# Minibinder changes against a Eubacteriales glutaredoxin

The target was glutaredoxin from Eubacteriales.

Target sequence: MSKNVLIYTFETCPYCIRAKRLLSRNNIEFQEVDITNDEDKLNDLEKKTGVGTVPQIFVDGNFIGGCDDLYELYRNKEFPKVFGE

Starting binder: QSRRRSYYYYKRLISKAILRLFTRFLEENEELDENIEDVEELIRGFRRFAREQGFEDLEQIELFVEFMREFPQ

Structure prediction before any mutation:
């Protein structure tokens, strides 16, 4: 059973690029929602998560964090638990 | 907290060329990237890569590095 991975991004954000690359290197499929010019969506995300930056990564609707959080999960070998590998 | 003014500044000025260079850096240095724990290490690696590739727009390099420092994530 695959998990639904969703990442909110800005086009020019280096950490969005970095997060997507890490997911791809680990064969984790994801849907990208580019919100570069969607101020209302970013504000809504900040209200929901407490975070006003991108990337913002969700697994089956649960917020798991941004790029630093993703790398921490990876380094702690938690990708199988989080993404169901 | 809004970072719109500061982020918007970088969004407007960062070129597609420097974004492609950064993407290539990550693609060609996967093992290094996977073991980086802080932004200054990432920046040092990227600066080295840019120099090795002969990337000529030094102002873009510095702008991109500033962006990486201002929005650590």
């Amino acid at each position: 059973m695959s998990k639904n991975v969703l990442i909110y991004t800005f086009e020019t954000c280096p950490y969005c690029i970095r997060a997507k690359r890490l997911l791809s290197r680990n064969n984790i499929e994801f849907q990208e929602v580019d919100i570069t010019n969607d101020e209302d969506k970013l504000n809504d995300l900040e209200k929901k998560t407490g975070v006003g930056t991108v990337p913002q990564i969700f697994v089956d609707g649960n917020f798991i964090g941004g790029c630093d959080d993703l790398y921490e999960l990876y380094r702690n070998k938690e990708f199988p638990k989080v993404f169901g590998e | 907290q809004s970072r719109r003014r500061s982020y918007y500044y970088y969004k407007r000025l960062i070129s597609k060329a420097i974004l492609r260079l950064f993407t290539r850096f990550l693609e060609e240095n996967e093992e290094l990237d996977e073991n980086i724990e802080d932004v200054e290490e990432l920046i040092r690696g990227f600066r080295r890569f840019a120099r090795e590739q002969g990337f000529e727009d030094l102002e873009q390099i510095e702008l991109f590095v500033e962006f990486m420092r201002e929005f650590p994530q």

All structures and binding effects described here were computed, not measured.

## Helix 1 and the C-terminal tail

Round 1 made L13R in binder helix 1, where the leucine had no lasting target contact. Predicted affinity was essentially unchanged. The arginine found no partner either, and the starting design remained the parent.

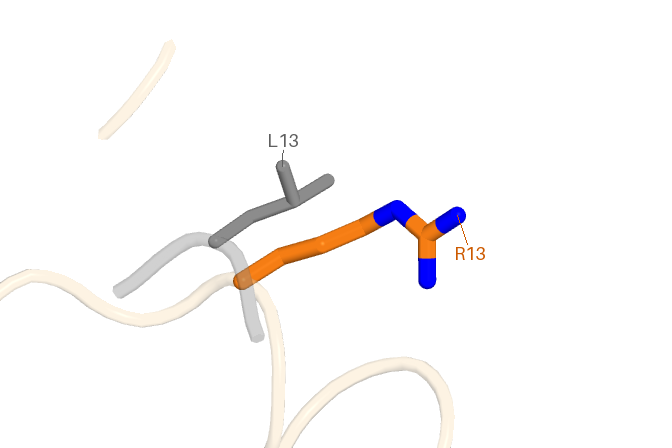
Close-up of L13R, old side chain gray and new one orange, with no target residue (otherwise blue) near enough to draw. Throughout, dashed lines are the polar contacts of just the one model drawn; the text follows the consensus of the predictions, so the two can differ.

Round 2 combined P72L and Q73L in the binder's tail. P72 had grazed target Y15 and D68, while Q73 had packed against target Y15, P55 and G66 and hydrogen-bonded to T53, P55 and D68. The variant was predicted to grip the target worse. L72 settled against target Y15, but L73 disengaged. Losing the glutamine's polar anchoring probably hurt, though neither change was tested alone.

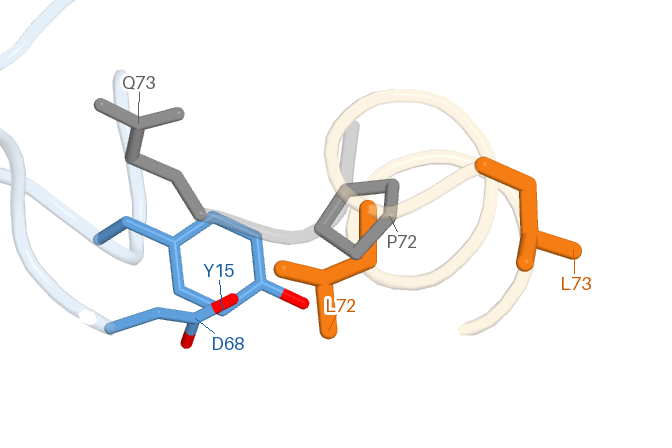
P72L and Q73L near target Y15 and D68, with the old binder laid onto the new pose.

## Helix 3 and the target's arginines

Round 3 paired E34W with L42I. Binder E34 had formed a salt bridge with target R25 and a hydrogen bond with Y74; binder L42 had rested against target R18. With both in place, predicted binding fell sharply. No reliable pose emerged, so the lost charge and the altered branching could not be weighed separately.

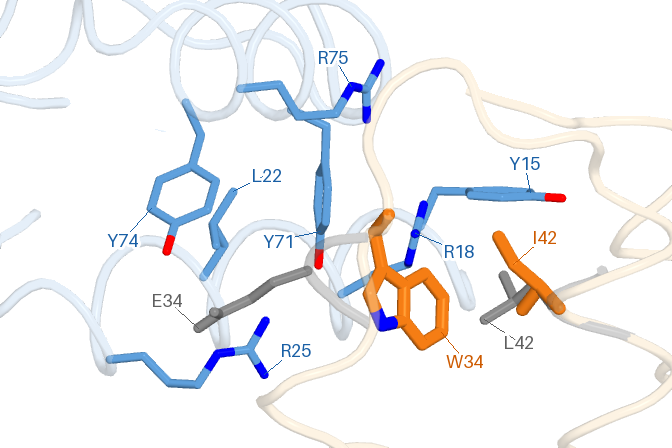
E34W and L42I laid onto the earlier design's pose, near target R18, R25 and Y74.

Round 4 made D33M and E34K. Beside E34, binder D33 had formed salt bridges with target R18 and R25 and hydrogen-bonded to Y71. The pair was strongly unfavorable in the prediction. The binder again had no dependable placement, plausibly because two acids facing arginines had given way to a neutral side chain and a positive one.

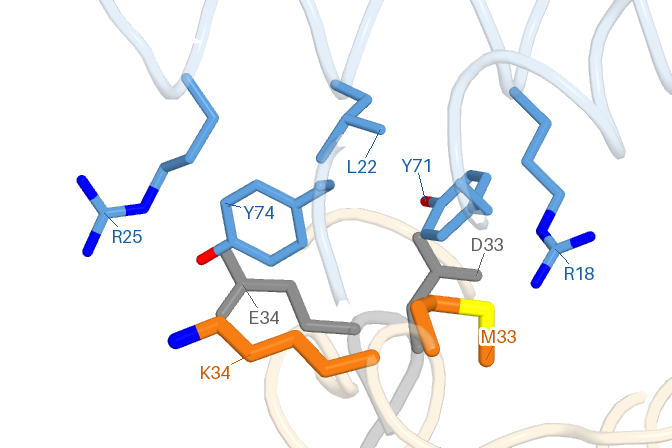
D33M and E34K near target R18, R25, Y71 and Y74.

Round 5 made E30P, replacing a glutamate that had paired with target R21 and leaned on R25. The variant was predicted to perform worse than the parent. P30 only brushed those arginines, and binder D33 lost its backbone hydrogen bond to target R18. Proline has neither a charge nor an amide hydrogen, so it probably disturbed the helix as well as removing the salt bridge.

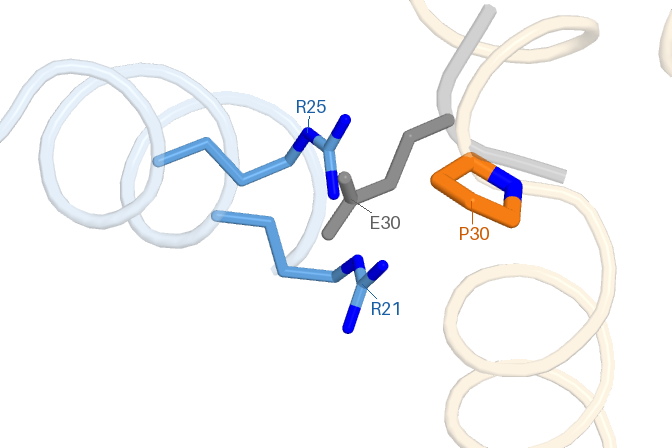
E30P beside target R21 and R25.

## The N-terminus and the central face

Round 6 made Q1Y at the binder's tip, which had stayed clear of the target. The change left the modelled binder about as sticky as before. The tyrosine also stayed clear, and the parent was kept.

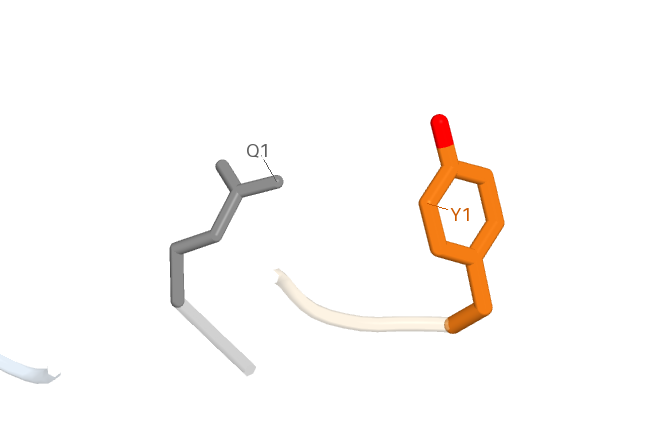
Q1Y, with the old binder laid onto the new pose and no target residue near enough to draw.

Round 7 made E37W in the loop after helix 3, where the glutamate had lain against target R75. Predicted affinity was reduced. The tryptophan lay against R75 too, so the contacts did not explain the drop; a large hydrophobic ring may have suited this charged edge poorly.

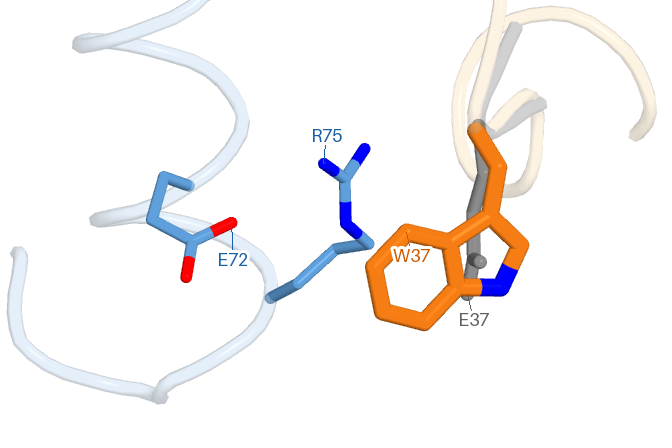
E37W beside target E72 and R75.

Round 8 combined F22H and T23V in helix 2. Binder F22 had covered target P14 and I17, while T23 had only skimmed I17. This binder was predicted to grip far worse. No trustworthy pose was found. A polar histidine on that hydrophobic patch seemed the likelier cause, but it was not separated from the valine.

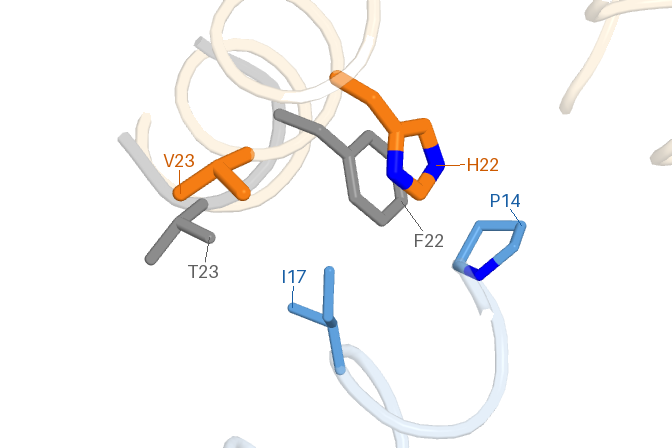
F22H and T23V beside target P14 and I17.

Round 9 made E34R alone, at the glutamate that had bonded to target R25 and Y74. Computed binding fell. R34 still leaned on target Y74 but put a positive charge next to R25. Every replacement tried here had removed the acid, which suggested that this site preferred a negative charge.

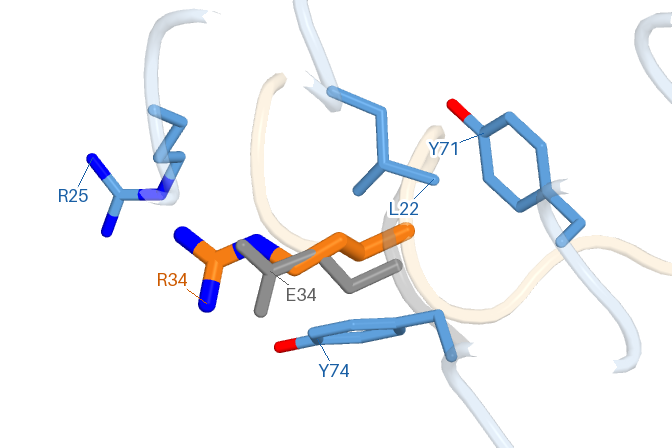
E34R near target L22, R25, Y71 and Y74.

## Around target Y15 and R25

Round 10 made F71L in the binder's tail, where the phenylalanine had made only glancing contact with target Y15. The change was predicted to be strongly favorable, and the variant became the parent. L71 nestled against target P14 and Y15, perhaps because a smaller, more flexible side chain fitted where the ring could not. Elsewhere, binder R4 engaged target L42, N43 and E46, while binder Q73 lost its hydrogen bond to target T53.

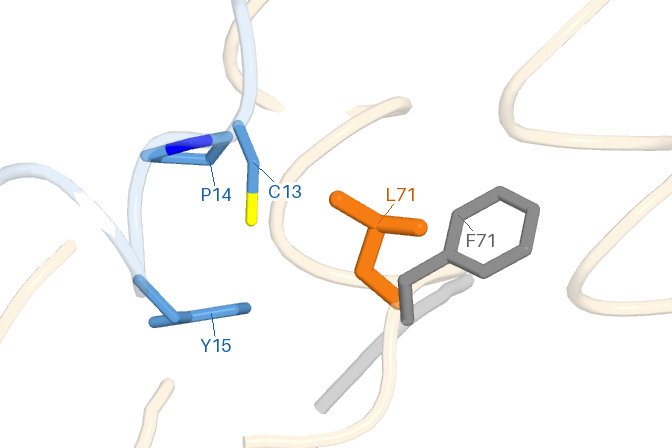
F71L beside target C13, P14 and Y15.

Round 11 paired V39Y with Q73N. Binder V39, in helix 4, had just reached target Y15. In the new parent, Q73 had packed on target Y15 and D68, hydrogen-bonded to R18, and paired its backbone with C67 and D68. The variant performed worse than the parent in the prediction. Y39 added packing on target Y15 and a hydrogen bond to D68. N73 kept the backbone pairing but lost target R18, probably being too short. Either change could have caused the decline.

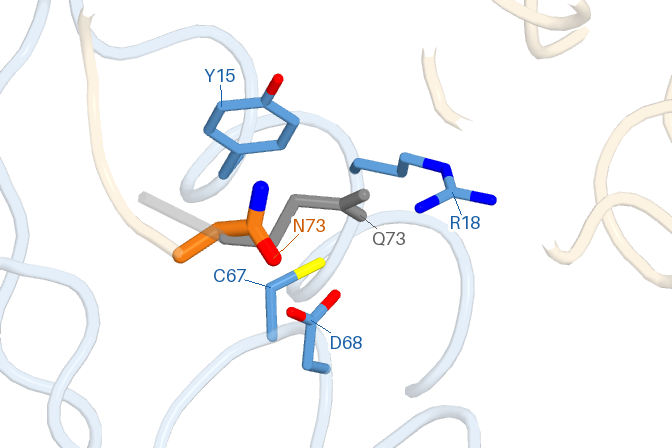
Q73N near target Y15, R18, C67 and D68.

Round 12 tried E30P on the F71L parent, in which E30 had formed its salt bridge with target R25. The change made the modelled binder far less sticky. P30 still touched R25, but both it and binder D33 now lacked a salt bridge to that arginine. As before, the proline appeared to unsettle its neighbors.

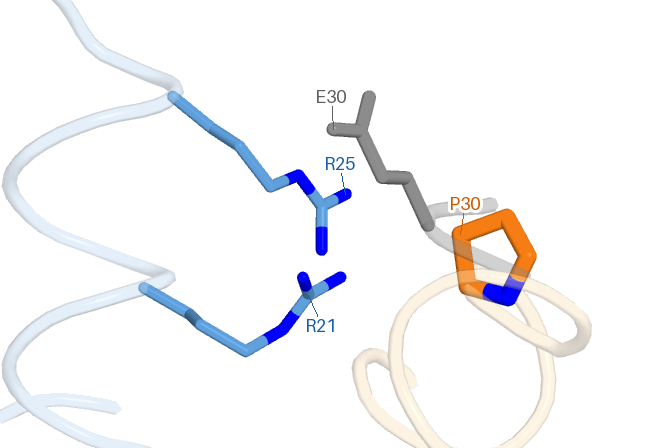
E30P in the F71L background, beside target R21 and R25.

Round 13 made P72F alone, replacing a proline that now sat against target T53. Predicted affinity was greatly reduced. F72 turned to target Y15, as L72 had, and binder Q73 lost its own packing there. Binder Y7 and K11 also lost contacts. The proline had probably held the tail in a shape that larger, freer residues did not keep.

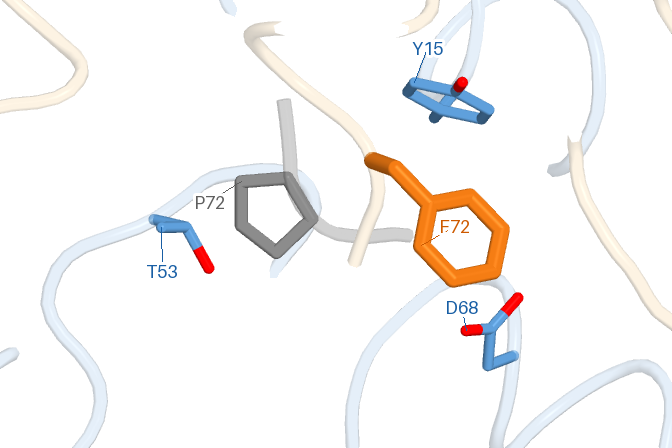
P72F near target Y15, T53 and D68.

Round 14 made V39A, trimming the valine at the fringe of target Y15. This binder was expected to grip about the same, and the parent stayed. The alanine was just as marginal a contact, suggesting that the valine had contributed little.

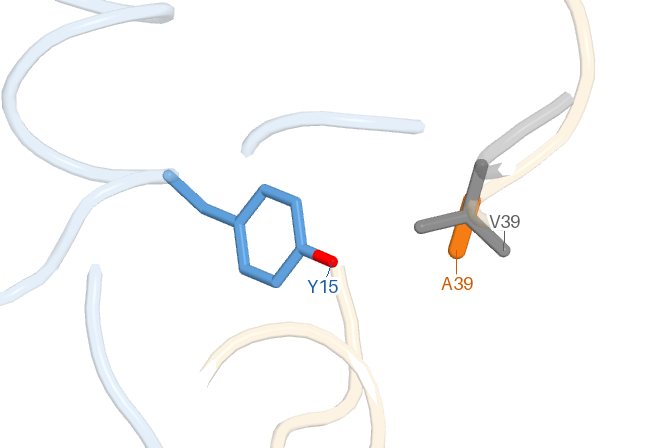
V39A beside target Y15.

## The charged edges and helix 1

Round 15 combined E27D and E37R. Binder E27 had lain against target R21 without a salt bridge, and E37 had by now only grazed target R75. Predicted binding rose, and both changes were carried forward. The shorter D27 formed a salt bridge with target R21, while R37 packed on target R75 despite their like charges. The new bridge was a plausible source of the gain, but neither change was isolated.

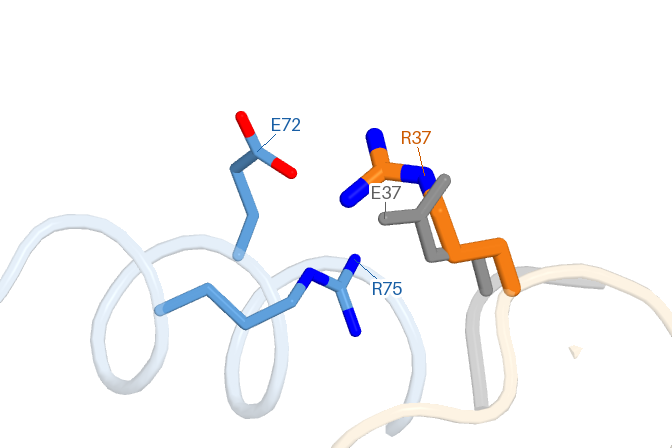
E37R beside target E72 and R75.

Round 16 made Q1N, again at the unengaged N-terminus. It had no appreciable predicted effect and was not kept. N1 remained free of the target, although binder R4 picked up a salt bridge with target E39.

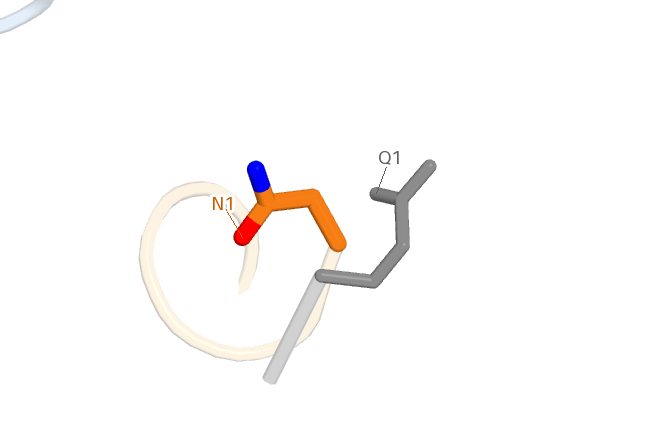
Q1N, with no target residue near enough to draw.

Round 17 made Y8R in helix 1, where the tyrosine had scarcely reached target E39. The variant was predicted to outperform the parent and replaced it. R8 packed along target E39 and formed a salt bridge with it. Binder R3 and Y7 gained contact with target T53, and Y7 also with L42, although binder L71 slipped off target P14. Complementary charge had probably helped seat the helix.

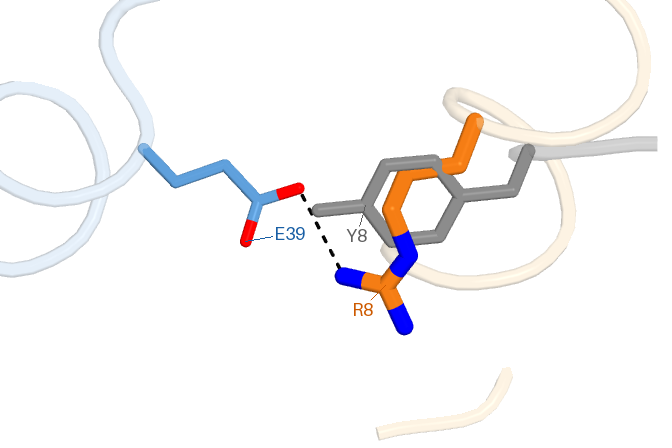
Y8R beside target E39.

## The interface as a whole

The best design carried Y8R, E27D, E37R and F71L, and was predicted to bind far better than the starting one. In its confidently modelled interface, binder R37 also formed a salt bridge with target E72.

Final binder: QSRRRSYRYYKRLISKAILRLFTRFLDENEELDENIRDVEELIRGFRRFAREQGFEDLEQIELFVEFMRELPQ

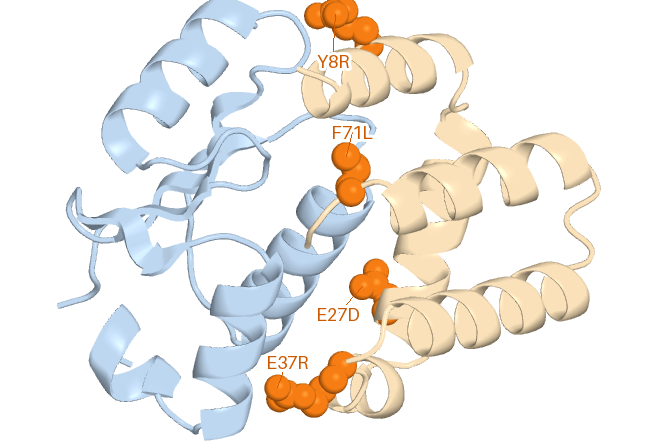
The final complex, target pale blue and binder pale orange, with side chains that differ from the start as orange spheres.

The predictions favored acids at binder positions 30, 33 and 34, and possibly aspartate at 27, facing target R18, R21 and R25. On the target's acidic side they favored arginine at binder position 8 against E39, with binder R4 pairing with E46. Between these charged regions, hydrophobic binder residues L19, F22, L26, F64, F67 and M68 covered target T12, P14 and I17, though only F22 was probed, and never alone. The tail did best with leucine at 71 against target Y15, proline at 72, and glutamine at 73 reaching target R18. Binder positions 1 and 13 tolerated the changes tried, and 39 accepted alanine.

The predictions argued against proline at 30, a positive charge at 34, tryptophan at 37 and bulky residues at 72. On the weaker evidence of paired changes, they also discouraged histidine at 22 and giving up D33 or Q73.